# An antibody Fv against a type 11 methyltransferase

Our target was a type 11 methyltransferase from Bacteroidota, possibly a single domain of it. The site lay mostly on helices, with a short stretch of loop.

Target sequence: MKTVKIFKTNVRNYKDVANIVTSLLIIYPSYKINFDLADGDNILRIEANQCEIDTDQIMQYMVSIGYSCEGIE

Starting antibody Fv: VH: QVQLVQSGAEVKKPGASVKVSCKASGYTNPFLFINWVRQATGQGLEWMGWIVPFNGRTGYAQKFQGRVTMTRNTSISTAYMELSSLRSEDTAVYYCARGGSPDSLFEFHYWGQGTTVTVSS VL: QSVLTQPPSVSAAPGQKVTISCSGSSSNIESYDVSWYQQLPGTAPKLLIYDDDERPSGIPDRFSGSKSGTSATLGITGLQTGDEADYYCGTKLNSSTFEGVFGGGTKLTVL

In silico complex, binder last:
Amino acid sequence: MKTVKIFKTNVRNYKDVANIVTSLLIIYPSYKINFDLADGDNILRIEANQCEIDTDQIMQYMVSIGYSCEGIE
Amino acid sequence: QVQLVQSGAEVKKPGASVKVSCKASGYTNPFLFINWVRQATGQGLEWMGWIVPFNGRTGYAQKFQGRVTMTRNTSISTAYMELSSLRSEDTAVYYCARGGSPDSLFEFHYWGQGTTVTVSS
Amino acid sequence: QSVLTQPPSVSAAPGQKVTISCSGSSSNIESYDVSWYQQLPGTAPKLLIYDDDERPSGIPDRFSGSKSGTSATLGITGLQTGDEADYYCGTKLNSSTFEGVFGGGTKLTVL
């Protein structure tokens, strides 16, 4: 069973993406984590198999490193 | 101001274990990785491992795999490093270190004062 | 032996410039940000350079970092006797293990 959560962020460059993905994968090794910076919404996509996505903690993490992060439907 | 304050010096015999604490004050959050680094007298810095306070996940340098255990107590902002089966070669100053941001894994902006561990026979 | 190689020692006179090298590989220095640390005698290490070439607040601009290929370099100009210390480079070992690594260290003597 896959679950997916999508977030709008203000992450703007791929060096920051690499750092964020690395640290999040250490914290959540079972998540699949991707950014898409092409459309100006700077989308963070998180996919999990057979577990919940801790949406509030993801948003807390992003704020703690200086970025905005807002879940979208 | 961010401070990392470590427990006091320890003297141990070969074969014993030692547990060093590192208490953070000032800005902190559970996603800030705590790293442990040691330095034998007259020698260089040696990275030992990290712990994520949020969920307690750890990553250890291969050299210490099987002898090191890193833990934390988030309610008191304290990380611990325990090294077992001590040898004379483990005589060193042990530091905790931390980045300024959760995504700054190996940039150590803050260091503890160090804890001297002496292993003598 | 560290996978990051630094010269064991360097020396120069007050007012001069010195460089300290840190040689690694495509799996570490070429791929990941390099940091540099100063350790004065009897003290904990202190971050001098991060992100290859950035200085934390309070570090004077006579300290500089650079990277080319698999080698990183710390530059110190206007040497002072207070710069006499050990210097270490650090980076990720590789992405798959999430491990850190330090160079063997370089003792700077100001003559």
């Amino acid at each position: 069973m896959k679950t997916v959560k999508i977030f709008k962020t203000n992450v703007r460059n791929y060096k920051d993406v690499a750092n964020i993905v690395t640290s999040l994968l250490i914290i959540y090794p079972s998540y699949k984590i991707n950014f898409d910076l092409a459309d100006g919404d700077n989308i963070l996509r998180i996919e999990a198999n057979q577990c919940e996505i801790d949406t509030d903690q993801i948003m807390q993490y992003m704020v703690s490193i200086g970025y905005s992060c807002e879940g979208i439907e | 101001q961010v401070q990392l304050v470590q427990s006091g010096a320890e003297v141990k015999k070969p074969g014993a274990s030692v547990k060093v604490s590192c208490k953070a004050s000032g800005y902190t959050n559970p996603f800030l990785f705590i790293n442990w680094v040691r330095q034998a007298t007259g020698q260089g810095l040696e990275w030992m491992g990290w712990i994520v306070p949020f969920n307690g996940r750890t990553g250890y340098a291969q050299k210490f795999q099987g002898r090191v255990t890193m833990t934390r107590n988030t309610s008191i902002s304290t990380a611990y490093m325990e090294l077992s089966s001590l040898r004379s070669e483990d005589t060193a100053v042990y530091y905790c270190a931390r980045g300024g941001s959760p995504d700054s894994l190996f940039e150590f902006h803050y260091w503890g004062q160090g804890t001297t561990v002496t292993v003598s026979s | 032996q560290s996978v990051l190689t630094q010269p064991p020692s360097v020396s120069a006179a007050p007012g001069q410039k010195v460089t300290i090298s840190c040689s690694g590989s495509s799996s570490n220095i070429e791929s990941y940000d390099v940091s540099w640390y100063q350790q004065l005698p009897g003290t904990a290490p202190k971050l001098l350079i991060y992100d290859d070439d950035e200085r934390p607040s309070g570090i004077p601009d006579r300290f500089s970092g650079s990277k080319s290929g698999t080698s990183a370099t710390l530059g110190i100009t206007g040497l002072q006797t207070g710069d006499e210390a050990d210097y270490y480079c650090g980076t990720k070992l590789n992405s798959s293990t999430f491990e850190g690594v330090f160079g063997g260290g370089t003792k700077l003597t100001v003559l």

Every structure and outcome here was a prediction, with no measured affinity behind it. Binder residues carry HC or LC, for heavy or light chain, and unprefixed residues belong to the target. Numbering is sequential along each chain.

At the start, HC Phe33, HC Trp50, HC Leu105 and LC Phe98 surrounded the target's Ile26, while LC Asp33 and LC Asp51 paired with its Lys15. Each trial was built on the best design so far, the baseline, and compared with it.

## Trial 1

HC F31Y with HC L105R ranked far worse. HC Phe31 had rested against Gln60 and Tyr61, and HC Leu105 against Ile26. The variant could not be placed reliably on the target. A hydroxyl or a charge may have been costly to bury, but neither swap was tested alone.

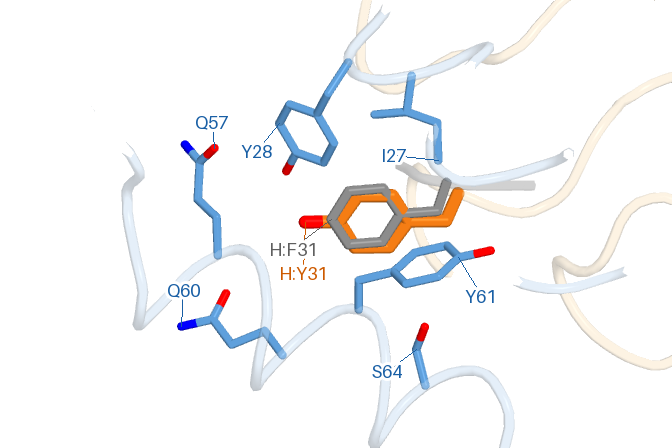
HC F31Y near the target's Gln60 and Tyr61, with the old side chain gray, the new one orange and target residues blue. The close-ups each come from a single predicted structure, whose polar contacts are dashed; the discussion ignores those that don't recur across predictions.

## Trial 2

With HC F33Q and HC D103Y, predicted binding was weaker. HC Phe33 had touched Ile26, while HC Asp103 lay against Asn19 and Ile65. No dependable pose emerged. Polar glutamine may have suited Ile26 poorly, or tyrosine may have been too bulky for the aspartate's place.

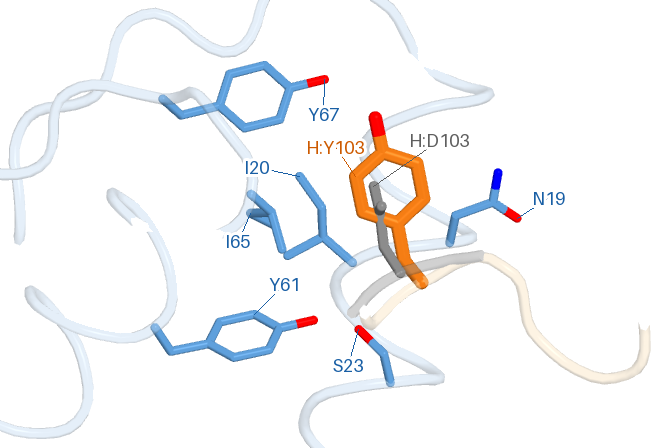
HC D103Y among the target's Asn19, Ile20 and Ile65.

## Trial 3

Pairing HC F31Y with HC F54R had a large negative predicted effect. The original rings had covered Gln60 and Tyr61, and Ile27, Tyr28 and Gln57, respectively. The new binding geometry was uncertain. Both trials containing HC F31Y had fared badly, but each also put arginine at a hydrophobic contact, so the cause stayed open.

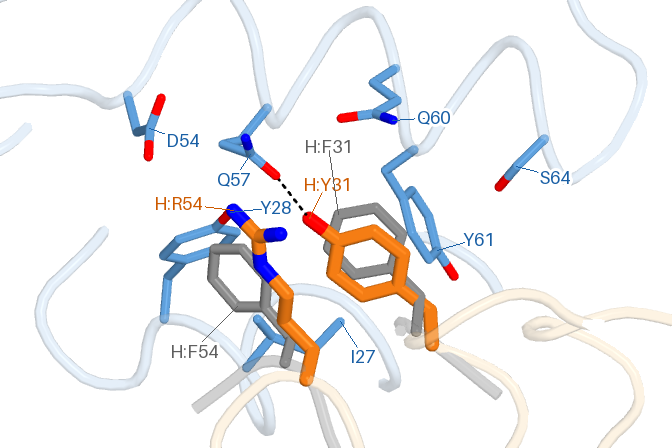
HC F31Y and HC F54R beside the target's Ile27, Tyr28, Gln57 and Tyr61.

## Trial 4

HC R57W plus HC D103E made predicted binding much weaker. HC Arg57 had hydrogen-bonded to the Ile26 backbone and leaned on Pro29, and HC Asp103 had met Asn19 and Ile65. With no trustworthy pose, we could only infer that rigid tryptophan missed that bond, or that the longer glutamate fitted badly.

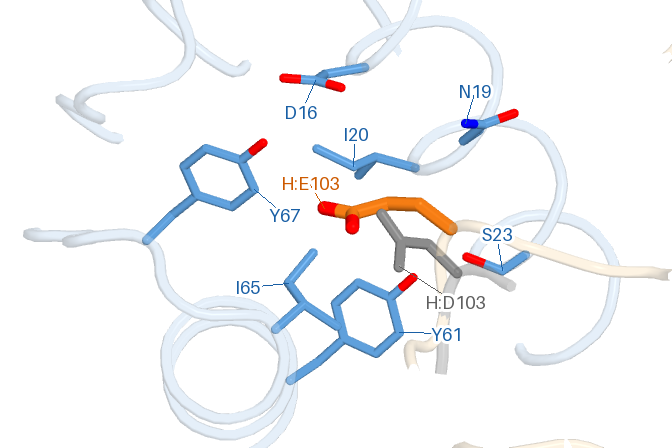
HC D103E near the target's Asn19 and Ile65, with the variant laid onto the earlier pose.

## Trial 5

HC F33L alone ranked far better and became the baseline. This CDR-H1 position contacted Ile26 both before and after, so the contacts did not explain the gain. Perhaps a smaller, branched hydrophobic side chain fitted more easily among the other groups crowding that isoleucine.

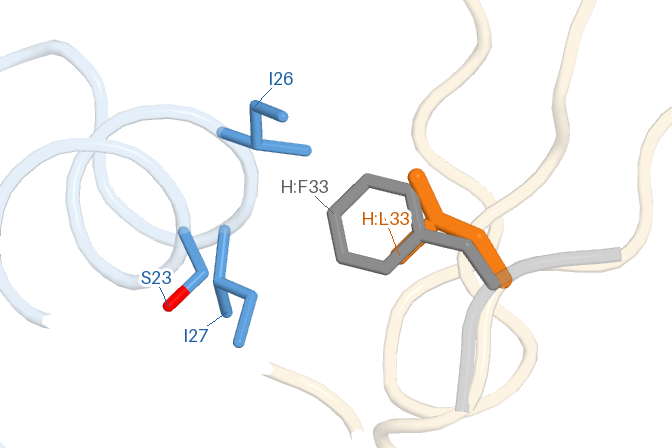
HC F33L beside the target's Ser23, Ile26 and Ile27.

## Trial 6

For HC D103L with LC F98L, the predicted effect was negative. HC Leu103 kept the aspartate's contacts in this baseline, with Asn19, Ile20 and Ile65. LC Leu98 held Ile26 but lost Thr22, and the HC Pro102 backbone gained a hydrogen bond to Ser23. Losing the ring's reach, or the aspartate's polarity, may have outweighed that bond.

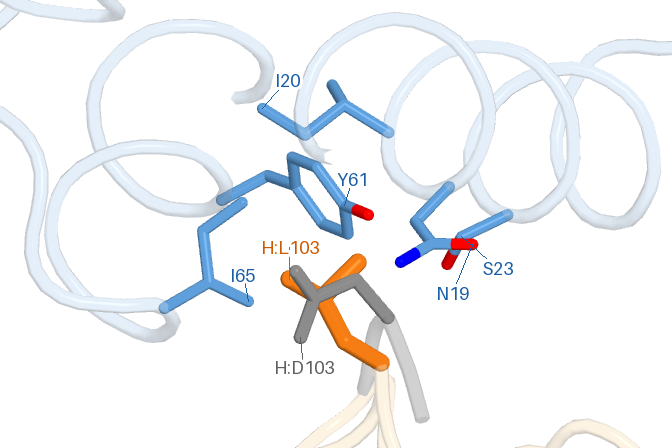
HC D103L among the target's Asn19, Ile20 and Ile65.

## Trial 7

HC F54L and LC E54K gave stronger predicted binding, and both were carried forward. In CDR-H2, HC Leu54 retained Gln57 but gave up Ile27. LC position 54 made no lasting target contact before or after, yet LC Asp51 regained a salt bridge to Lys15 that the preceding baseline lacked. The charge reversal might have acted indirectly, though neither swap could be credited alone.

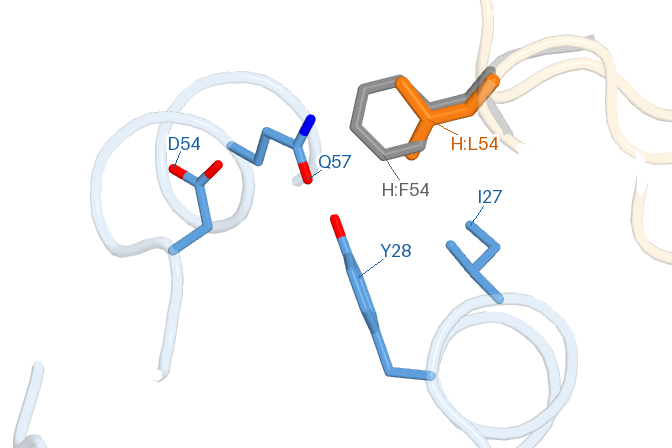
HC F54L near the target's Ile27, Tyr28 and Gln57.

## Trial 8

The variant carrying HC N29H and LC D33F ranked far worse. HC Asn29 had only grazed Ser64, whereas LC Asp33 had formed a salt bridge with Lys15. The new pose was unresolved. Since phenylalanine cannot supply a negative charge, losing the bridge was a plausible cause, though not an isolated one.

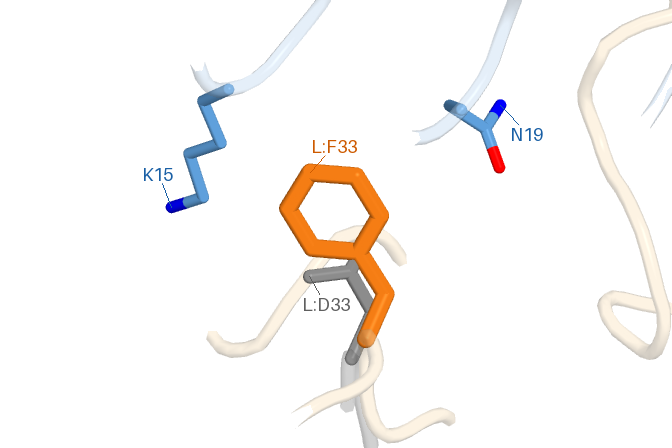
LC D33F beside the target's Lys15 and Asn19.

## Trial 9

On its own, HC L105M weakened predicted binding. The CDR-H3 leucine had lain against Thr22, Ser23 and Ile26, and methionine kept only Ser23 and Ile26. Its longer, more flexible chain may have been costlier to hold in place, but the contacts did not settle the reason.

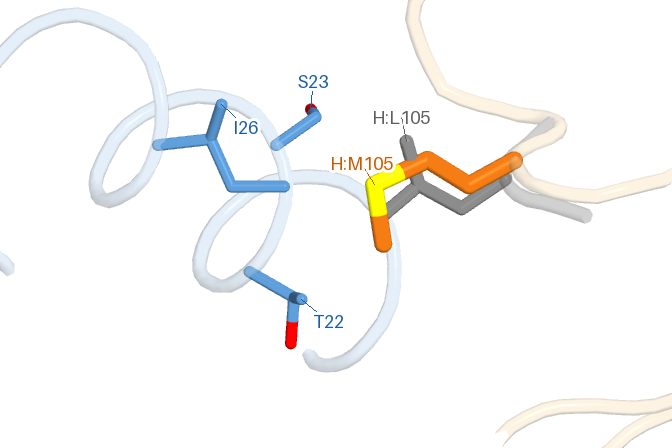
HC L105M alongside the target's Thr22, Ser23 and Ile26.

## Trial 10

Together, HC N55M and HC P102V had a strongly negative predicted effect. HC Asn55 had hydrogen-bonded to the Ile27 backbone, and HC Pro102 had nestled against Tyr61 and Ile65. The variant found no convincing placement. Methionine lacked the amide for that bond, and valine may have loosened a CDR-H3 shape set by proline.

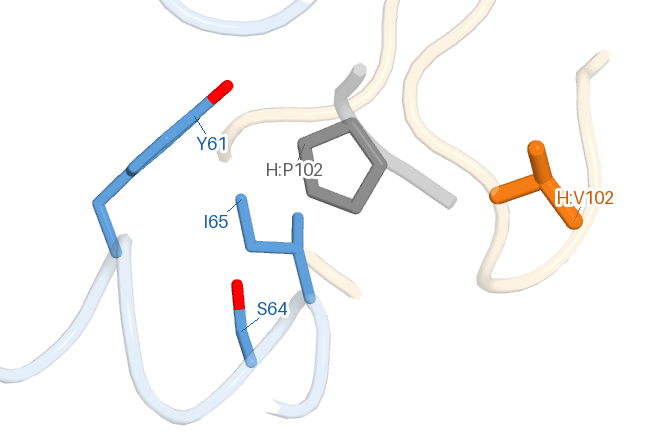
HC P102V near the target's Tyr61, Ser64 and Ile65, with the variant laid onto the earlier pose.

## Trial 11

LC D51E left predicted binding essentially unchanged, and the baseline stayed. The aspartate's salt bridge to Lys15 gave way to a glancing contact from the longer glutamate. That suggested this CDR-L2 bridge mattered little, perhaps because LC Asp33 also served the lysine.

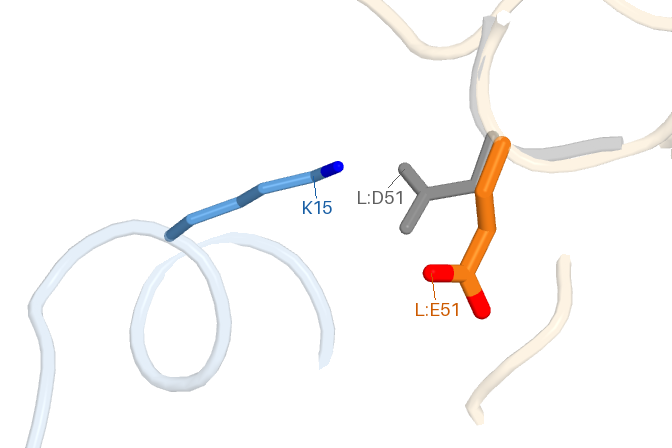
LC D51E beside the target's Lys15.

## Trial 12

HC N55F combined with LC D52E ranked worse. HC Phe55 lay against Ile27 and Tyr28, replacing the asparagine's hydrogen bond to the Ile27 backbone. LC position 52 had no persistent target contact in either form. Added hydrophobic contact apparently did not repay the lost bond, although an indirect LC effect remained possible.

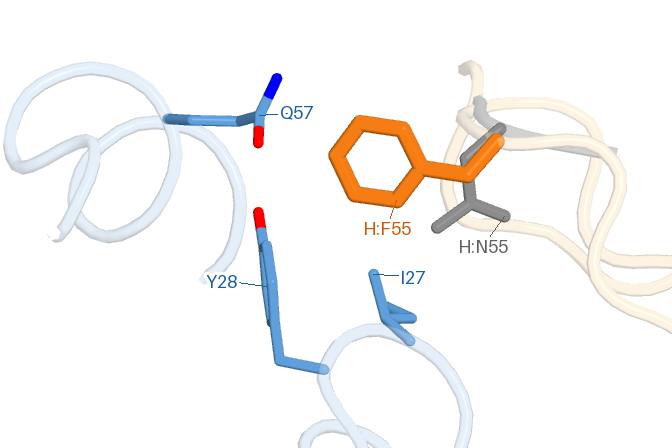
HC N55F near the target's Ile27, Tyr28 and Gln57.

## Trial 13

With HC L105P and LC D52K, the predicted effect was positive, and both swaps entered the baseline. Proline merely brushed Ile26, where leucine had covered Thr22, Ser23 and Ile26, and LC Lys52 put a positive charge near Lys15. Neither change in contacts explained the gain. Elsewhere, HC Leu54 picked up Tyr28, so proline may have stiffened CDR-H3 and subtly reseated the binder.

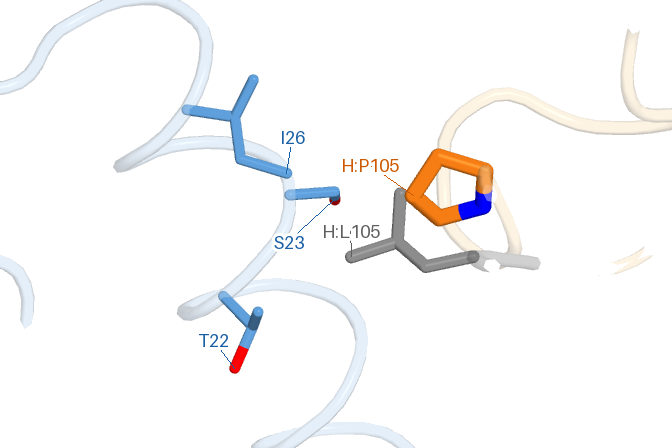
HC L105P alongside the target's Thr22, Ser23 and Ile26.

## Trial 14

After HC F31L and HC R57L, predicted binding was far weaker. HC Phe31 had spanned Ile27, Gln57, Gln60 and Tyr61, while HC Arg57 bonded to the Ile26 backbone and touched Pro29. No reliable complex was obtained. Leucine offered neither the ring's breadth nor arginine's hydrogen-bond donors, and either loss could have mattered.

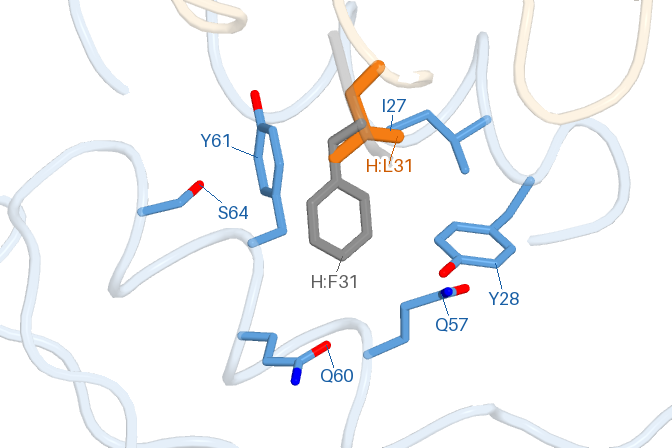
HC F31L among the target's Ile27, Gln57, Gln60 and Tyr61.

## Trial 15

HC S101W with LC D33W ranked far worse. HC Ser101 had skimmed Ile65, and its replacement reached Ser64, Ile65 and Gly66. LC Trp33 lost the Lys15 salt bridge and found no stable partner.

Elsewhere, HC Asn29 gained a hydrogen bond to Ser64, and LC Asp51 gained packing against Lys15. However, HC Leu54 lost Tyr28, HC Pro102 lost Tyr61 and HC Asp103 lost Asn19. The missing charge, the added bulk or both seemed to have unsettled the wider interface.

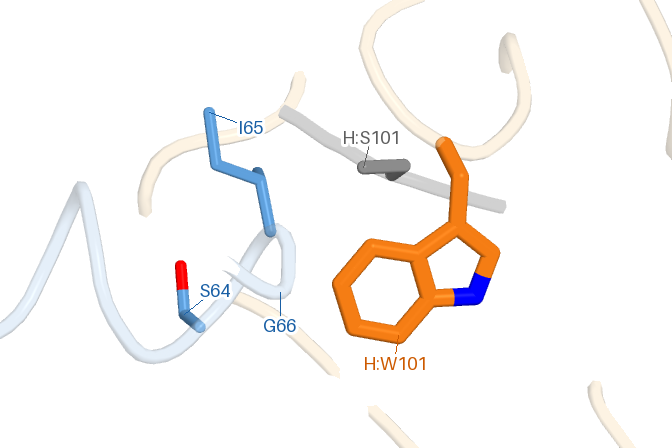
HC S101W beside the target's Ser64, Ile65 and Gly66.

## Trial 16

HC F31N and LC D33E produced a large negative predicted effect. The binder adopted a different pose. HC Asn31 left the phenylalanine's patch around Tyr61, hydrogen-bonded to the Lys15 backbone, touched Ala18 and Asn19, and bonded through its own backbone to Thr22. LC Glu33 lost the Lys15 bridge and scarcely reached Lys32. These contacts probably reflected a binder that had lost its original anchoring.

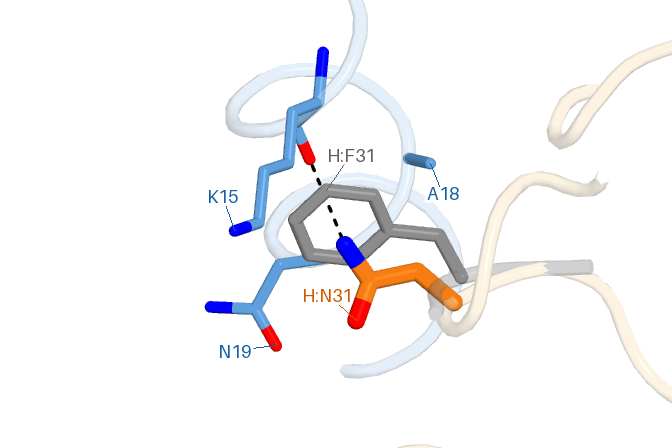
HC F31N near the target's Lys15, Ala18 and Asn19, with the old binder laid onto the new pose.

## What the predictions favored

The best design came from trial 13 and carried HC F33L, HC F54L, HC L105P, LC D52K and LC E54K. It ranked far better than the start, and its interface was confidently predicted.

Final sequence: VH: QVQLVQSGAEVKKPGASVKVSCKASGYTNPFLLINWVRQATGQGLEWMGWIVPLNGRTGYAQKFQGRVTMTRNTSISTAYMELSSLRSEDTAVYYCARGGSPDSPFEFHYWGQGTTVTVSS VL: QSVLTQPPSVSAAPGQKVTISCSGSSSNIESYDVSWYQQLPGTAPKLLIYDKDKRPSGIPDRFSGSKSGTSATLGITGLQTGDEADYYCGTKLNSSTFEGVFGGGTKLTVL

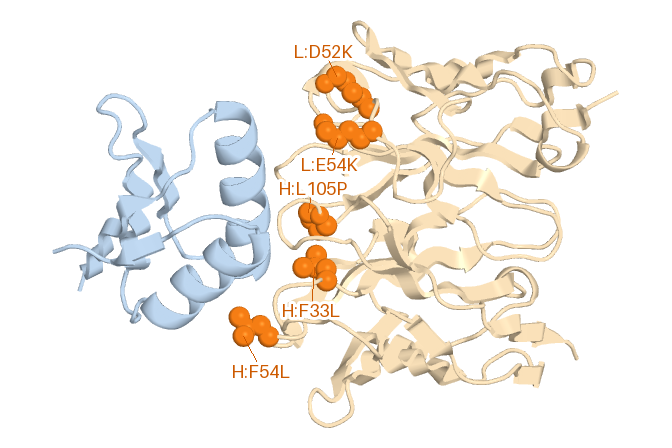
The whole final complex, with the target pale blue, the binder pale orange and side chains that differ from the start as orange spheres.

The predictions favored a hydrophobic cluster around Ile26, built from HC Leu33, HC Trp50 and LC Phe98. Leucine over phenylalanine at HC position 33 was the only gain traced to a single swap. Nearby, the best design kept aromatic HC Phe31 and compact HC Pro102 against Tyr61, short, polar HC Asp103 by Asn19 and Ile65, and HC Leu54 on Tyr28 and Gln57.

They also favored hydrogen-bond donors, HC Asn55 and HC Arg57, for the backbone of Ile27 and Ile26, and an aspartate at LC position 33 for Lys15. LC position 51 accepted either acid. Most of these preferences came from paired swaps and remained inferences.

The changes to avoid, by these predictions, were replacing the HC Phe31 ring, trading those donors or LC Asp33 for hydrophobic groups, and putting long side chains at HC position 105. Larger side chains and extra contacts did not by themselves bring stronger predicted binding.